# Reshaping a nanobody against a YCII-related protein

The target was a YCII-related domain-containing protein from the Terrabacteria group.

Target sequence: MAYFVLKFVPHRPDFPADLSDAESSVMNEHFAYWQKRLKDGVAVVYGPVGDPAGVWGLAVVEVGAHADALALRDGDPVVAGGLGVTEVYPMLNALVR

Starting nanobody, numbered sequentially along the chain: QVQLVESGGGLVQAGGSLRLSCAASGSISGFVSYGWYRQAPGKQRELVAAILVGGRLKYADSVKGRFTLSRDNAKNTVYLQMNSLKPEDTAVYYCNVILSGVYWGQGTQVTVSS

Co-folded model of the target and the binder:
Amino acid sequence: MAYFVLKFVPHRPDFPADLSDAESSVMNEHFAYWQKRLKDGVAVVYGPVGDPAGVWGLAVVEVGAHADALALRDGDPVVAGGLGVTEVYPMLNALVR
Amino acid sequence: QVQLVESGGGLVQAGGSLRLSCAASGSISGFVSYGWYRQAPGKQRELVAAILVGGRLKYADSVKGRFTLSRDNAKNTVYLQMNSLKPEDTAVYYCNVILSGVYWGQGTQVTVSS
Repeated sequence: MAYFVLKFVPHRPDFPADLSDAESSVMNEHFAYWQKRLKDGVAVVYGPVGDPAGVWGLAVVEVGAHADALALRDGDPVVAGGLGVTEVYPMLNALVR
Repeated sequence: QVQLVESGGGLVQAGGSLRLSCAASGSISGFVSYGWYRQAPGKQRELVAAILVGGRLKYADSVKGRFTLSRDNAKNTVYLQMNSLKPEDTAVYYCNVILSGVYWGQGTQVTVSS
């Protein structure tokens, strides 16, 4: 098993303020997507990061291969819905509880 | 789960004032956004005012200088002070919090008569 960082960077700096109804729907799907991965043990931790330059989303995942992490990125409703882009980085040495 | 309860809506003459309240049940510690949207008949729901991460306030251009968003020191309640009301402000006002989901209140009607 390997660990990966998924960093979701929204397209606009005030995200998620001023959501359209369509964006709100995508956000609810996004929360459900990661809540399931957290419950299944795929996500180790998931949540928004309070960066002063603008909020971004963090997920740390435990998967079998890099391709599995890329599939998790591509399946994320906020990526599919075009609300931003997700960067994927392998953790070189992960210490977990 | 988070539940949001709005109050303070009503009918008011143009130039008047109203104060909306939104109380959150349950913990909203670590919210990403907490504030107000509105929806007028035949229009899309739009942001009015929100408290963002770091305490930064965001207002719609159409309400700047007239509306003030504040939060109770006890937390879990936000207020929207609406001054110099115009008929164009007539809408259902919805409380919104973004946390581990997107949560909405039931809405409170604000009607501004000329």

Every structure and outcome here was computed, and nothing was measured.

## The CDRs along the target's D14–L19 loop and neighboring helix

The first candidate, S33R+I98L, scored below the starting nanobody, which remained the running best. In CDR1, S33 had no steady partner, whereas arginine hydrogen-bonded to the backbone of target P16 and rested against A17. In CDR3, leucine kept isoleucine's contacts with target P16 and F31 but lost L19. Framework Y37 also let go of target D18, so the losses may have outweighed the new bond.

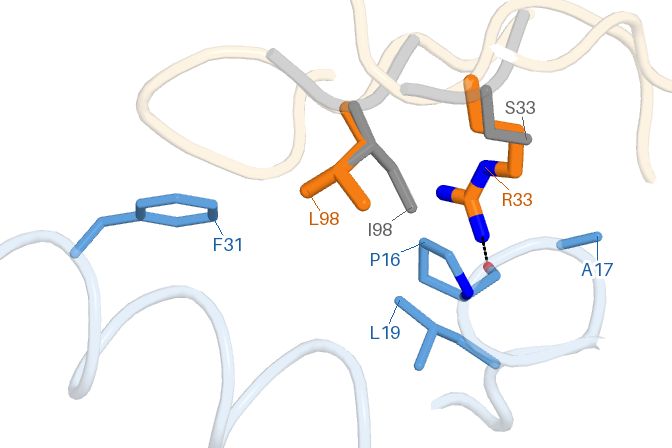
S33R+I98L beside target P16, A17, L19 and F31, with old side chains gray, new ones orange and target residues blue. Only one of the repeated predictions is pictured each time, with dashes for its possible hydrogen bonds; the description keeps to bonds found in a majority of the models.

K58P+G101N was predicted to destabilize the complex. In CDR2, K58 had formed a salt bridge with target D14 and touched A17, while uncharged proline only lay against D14. Asparagine at CDR3 position 101 grazed target N28 and F31, as glycine had. The lost charge pair was a plausible cost, as was Y37's separation from target D18.

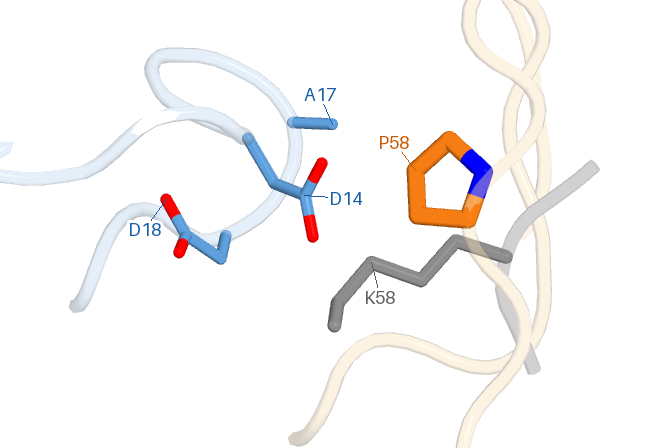
K58P near target D14, A17 and D18.

With S33A+V102E, the modelled interaction got much weaker. Alanine, like serine, found no lasting partner. In CDR3, V102 had leaned on target N28 and bonded to it through the backbone; glutamate exchanged both for a hydrogen bond to S24. Nanobody Y37 and I98 also lost target L19, suggesting a disturbance that spread beyond the helix.

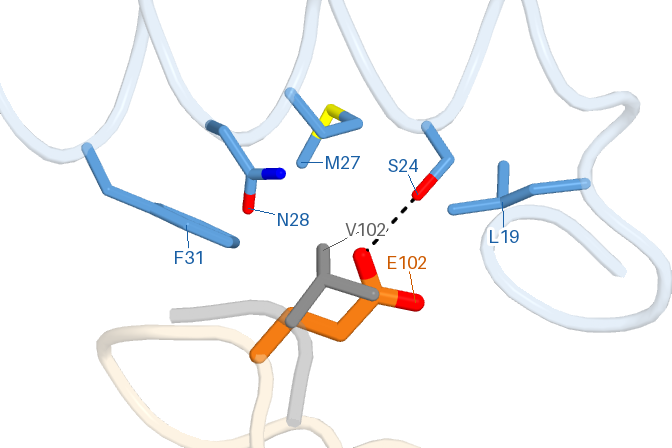
V102E among target L19, S24, M27 and N28.

L52V+L99R scored below the running best. In CDR2, valine added target P16 and V55 to leucine's contact with A17, while position 99 still only brushed target F31. However, neighboring V53 lost target G50 and V55, and Y37 lost its bond to target L19. The local gain apparently came at a price elsewhere.

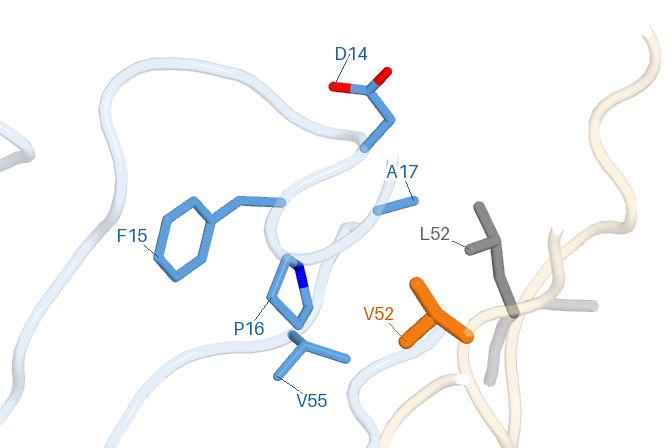
L52V beside target P16, A17 and V55.

## CDR3 and the surface around target P16 and F31

I98P+S100D+G101S+V102S weakened the modelled interaction. Proline retained only target P16, and positions 100 to 102 made no lasting contact. The nanobody shifted, and its V32 left the hydrophobic patch of target P16, P48 and V55. Removing branched nonpolar side chains while constraining the backbone may have unseated CDR3.

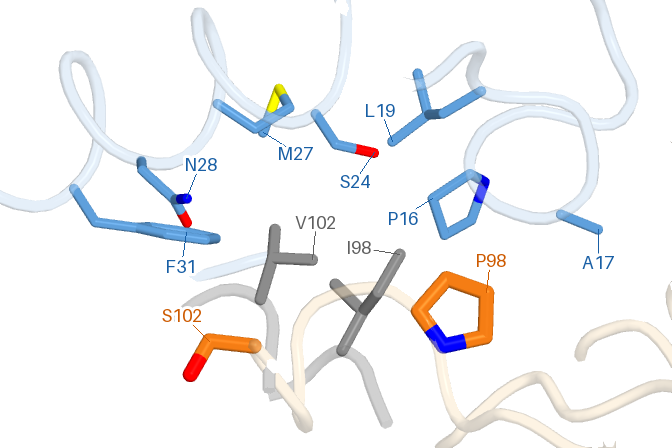
I98P+V102S with target P16, L19, N28 and F31.

V32I+K58R+S100V+V102Q was predicted to destabilize the complex. I32 kept valine's partners, R58 formed salt bridges with target D14 and D18, and V100 reached target Y46 and P48. Q102 hydrogen-bonded to target S24 and N28 and met F31. These gains did not explain the result, though losing the backbone bond at 102 and I98's contact with target L19 may have mattered.

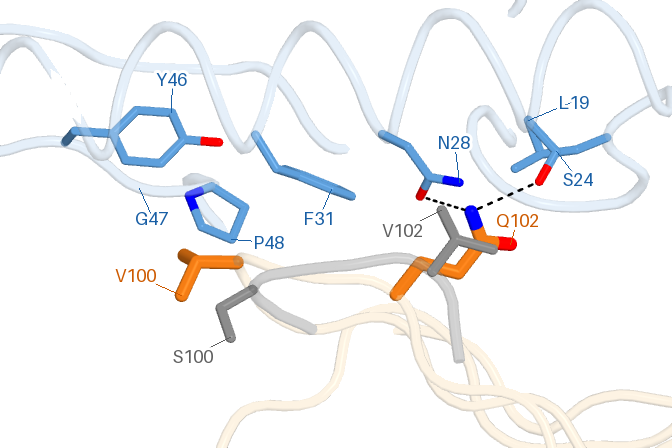
S100V+V102Q facing target S24, N28, F31, Y46 and P48.

L99D+G101Q scored far below the running best. The original residues had only skimmed target F31 and, for glycine, N28. The candidate could not be placed reliably on the target, leaving no new contacts to interpret. A charge near an aromatic ring, or the loss of glycine's flexibility, was a possible cause.

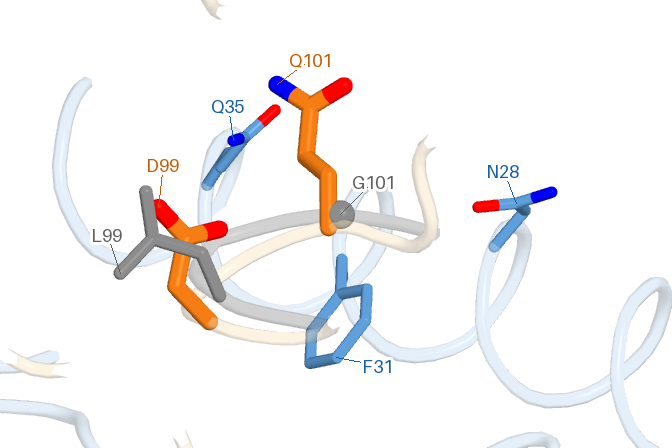
L99D+G101Q with target N28, F31 and Q35.

S33T+I98V was predicted to stabilize the complex and became the running best. Threonine, a methyl group larger than the unengaged serine, settled against target P16 and A17. The shorter valine kept target P16 but gave up L19 and F31, and nanobody L52 lost target A17. A closer fit around the target's proline may have compensated, although neither substitution was tested alone.

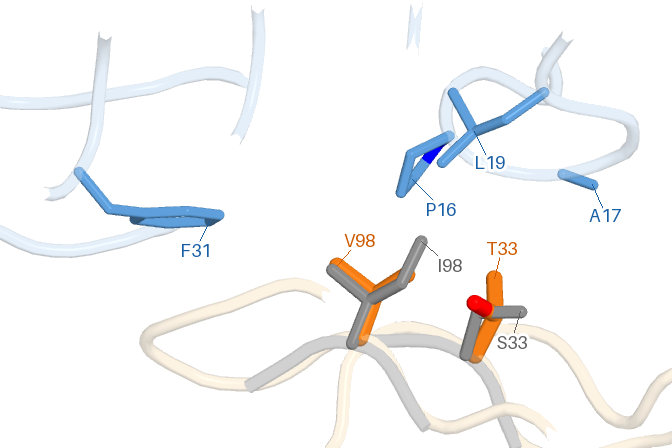
S33T+I98V beside target P16, A17, L19 and F31.

L52Y+L99Q made the modelled interaction weaker. L52 had been resting on target D14; tyrosine kept that contact, bonded to its backbone and reached A17. Glutamine at 99 stayed at the fringe of target F31. As with L52V, nanobody V53 lost target G50 and V55, suggesting that both replacements unsettled their neighbor.

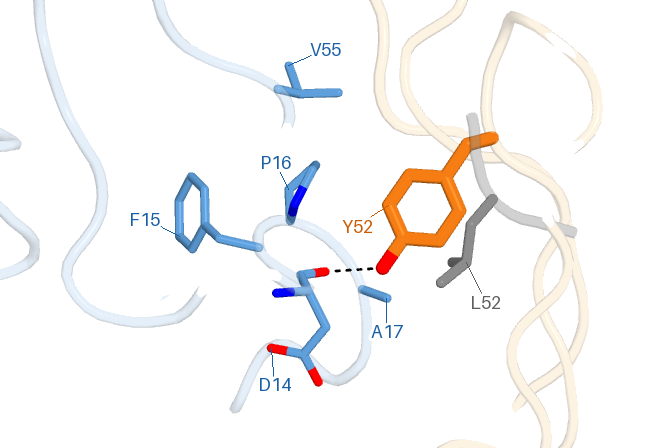
L52Y near target D14, A17 and V55.

## The target's helix and the strand at Y46

S29A+G101A scored above the running best, and both substitutions were carried forward. Position 29 in CDR1 had no steady partner before or after. Alanine at 101 lay against target F31, which glycine had only grazed. Nearby, S100 engaged the same ring, V102 moved its packing from target N28 to M27, and framework W104 hydrogen-bonded to target S24. The added methyl may have helped seat CDR3 along the helix.

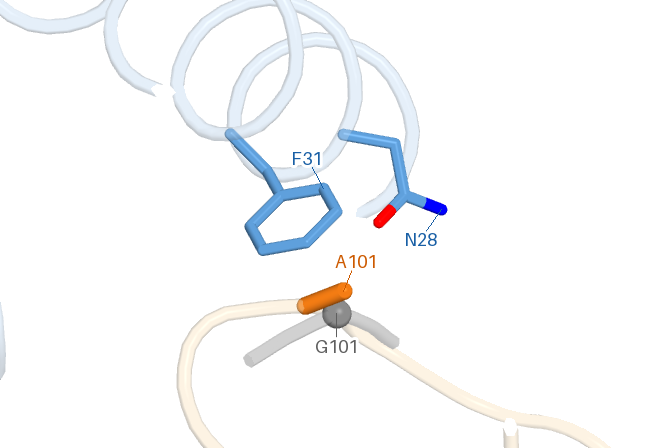
G101A beside target N28 and F31.

S100E+V102S was predicted to destabilize the complex severely. S100 had sat against target F31 and Y46, which glutamate scarcely reached. Serine at 102 surrendered valine's contacts with target L19 and M27 and its backbone bond to N28. Charged or small polar replacements seemed a poor match for this largely hydrophobic surface.

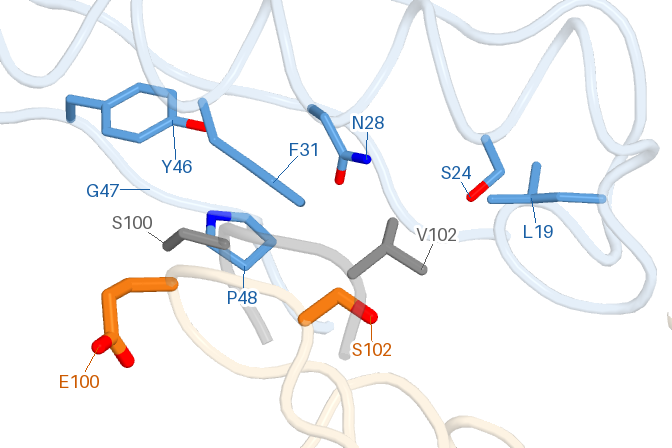
S100E+V102S with target L19, N28, F31 and Y46.

With nanobody substitutions F31A+Y34V+G55D+S100L, the modelled interaction got stronger, giving a new running best. Positions 31, 34 and 55 had no steady target contact in either form. Leucine at 100 kept serine's partners, target F31 and Y46, but offered their rings more nonpolar surface, and L52 regained target D14 and A17. Leucine was an appealing explanation, but indirect effects of the other substitutions could not be excluded.

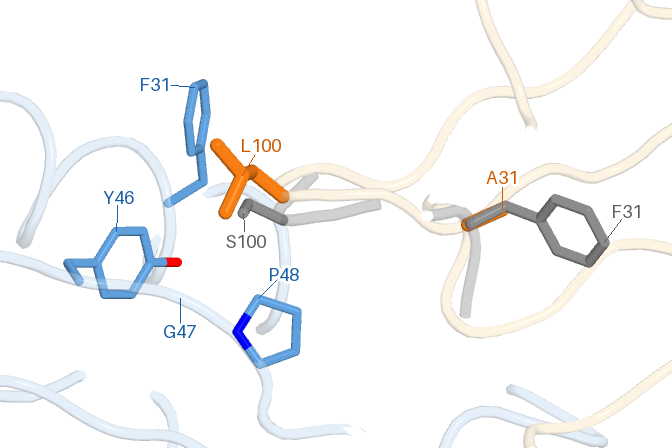
Nanobody F31A+S100L with target F31, Y46, G47 and P48.

L52G+K58F+L100I+A101T scored far below that design. Glycine removed L52's contacts with target D14 and A17; phenylalanine at 58 touched both but could not replace lysine's salt bridge. I100 kept leucine's aromatic partners. T101 gained a hydrogen bond to target N28 while V102 lost its own, so the damage may have involved both CDR2 and CDR3.

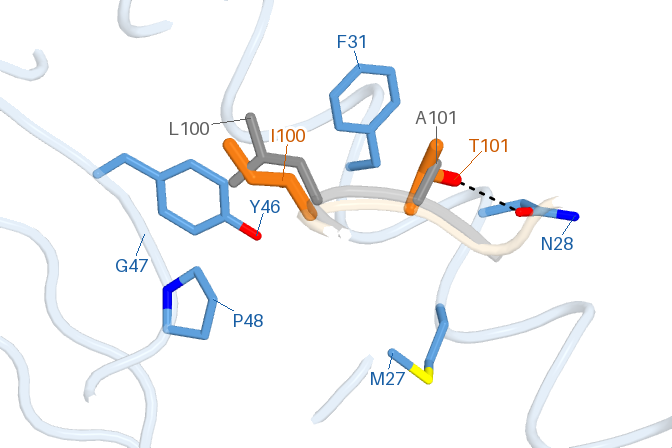
L100I+A101T near target N28, F31 and Y46.

## The nonpolar contacts at target P16, M27 and P48

T33V+L99I+L100P+V102L greatly weakened the modelled interaction. V33 touched target A17 as well as P16, and position 99 stayed unengaged. Proline at 100 exchanged target Y46 for P48. Leucine at 102 kept target M27 and gained F31, but lost L19, S24 and the backbone bond to N28. Y37 traded its bonds to target D18 and L19 for one to A17, hinting that the altered loops had displaced the framework.

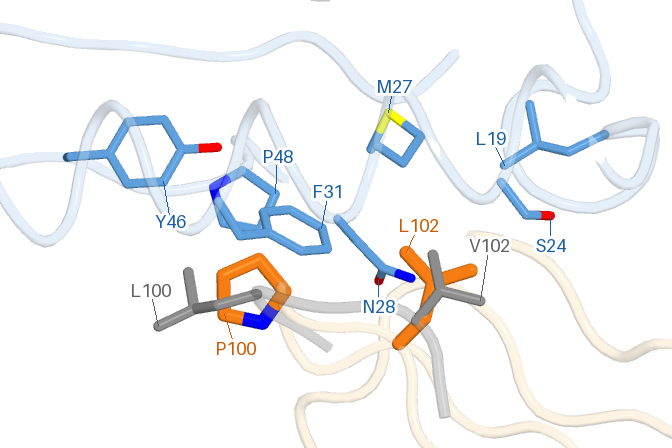
L100P+V102L among target M27, N28, F31, Y46 and P48.

V32M+V102S was predicted to destabilize the complex markedly. Methionine preserved valine's contacts with target P16, P48 and V55. Serine kept the backbone bond to target N28 but lost L19, S24 and M27, while Y37 lost its bond to target L19. This suggested that the backbone bond at 102 was insufficient without valine's packing.

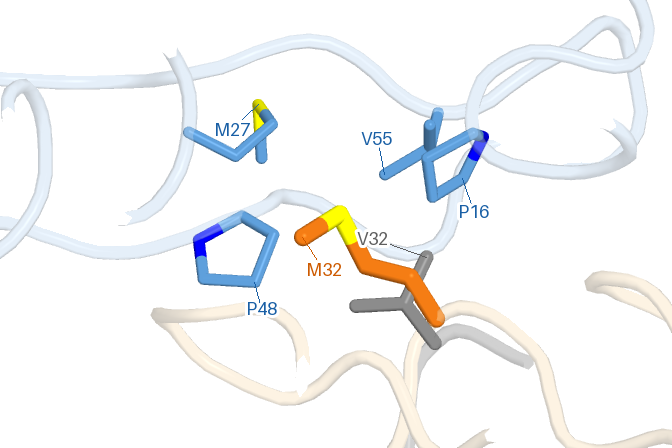
V32M beside target P16, M27, P48 and V55.

A50T+V98I scored below the running best. Position 50 in CDR2 still only brushed target A17, and isoleucine at 98 met target P16 just as valine had. The contacts did not explain the difference.

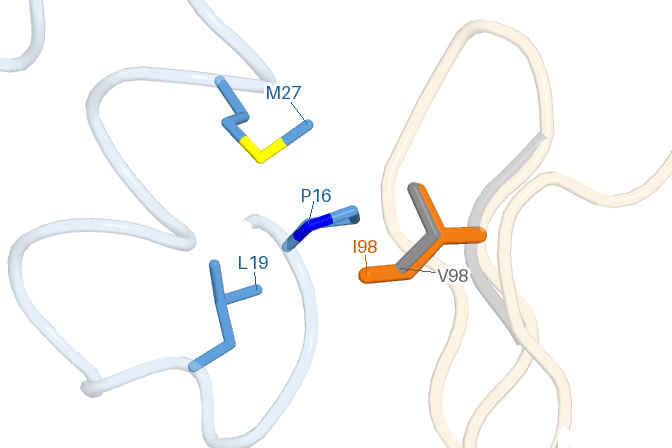
V98I near target P16, L19 and M27.

With V98Y+L100Y, the modelled interaction became far weaker. Y98 kept target P16 and added M27, while Y100 kept target F31 but lost Y46. The bulky rings may have been hard to accommodate where smaller aliphatic side chains had fitted.

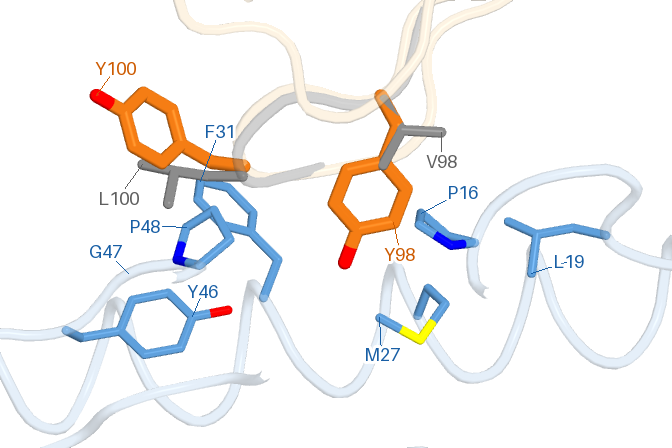
V98Y+L100Y facing target P16, M27, F31 and Y46.

## The whole interface

The best design overall carried S29A+F31A+S33T+Y34V+G55D+I98V+S100L+G101A. It scored far above the starting nanobody, and its interface was predicted with confidence.

Final sequence: QVQLVESGGGLVQAGGSLRLSCAASGSIAGAVTVGWYRQAPGKQRELVAAILVGDRLKYADSVKGRFTLSRDNAKNTVYLQMNSLKPEDTAVYYCNVVLLAVYWGQGTQVTVSS

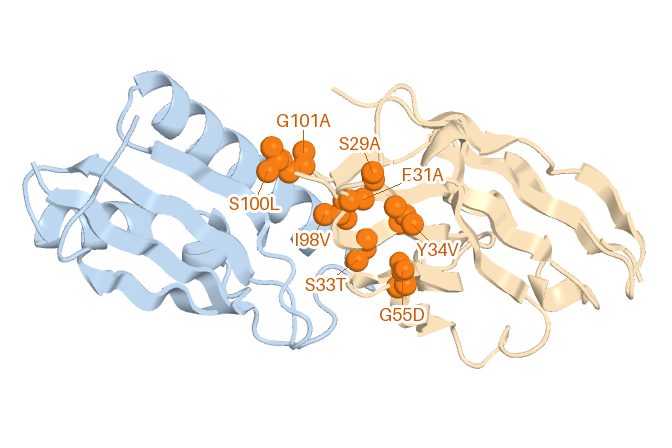
The final complex, with the target pale blue, the nanobody pale orange and side chains that differ from the start as orange spheres.

Along the target's loops, the predictions favored compact nanobody side chains around P16: V32, T33 and V98. Nonpolar L52 covered target D14 and A17, and V53 covered target G50 and V55. Positive charges complemented the acidic residues, with R56 and K58 paired to target D14 and R45 to target D21, while Y37 bonded to the backbone of target D18 and L19.

Along the helix and strand, they favored aliphatic CDR3 residues: L100 against target F31 and Y46, A101 against target F31, and V102 against target L19, S24 and M27, with its backbone bonded to N28.

The predictions disfavored acidic residues at nanobody positions 99, 100 and 102, and paired tyrosines at 98 and 100. Every candidate that replaced L52, K58, L99 or V102 also scored lower, although substitutions always came in groups, leaving individual effects uncertain. New hydrogen bonds and salt bridges generally brought no predicted benefit when established contacts were lost along the way.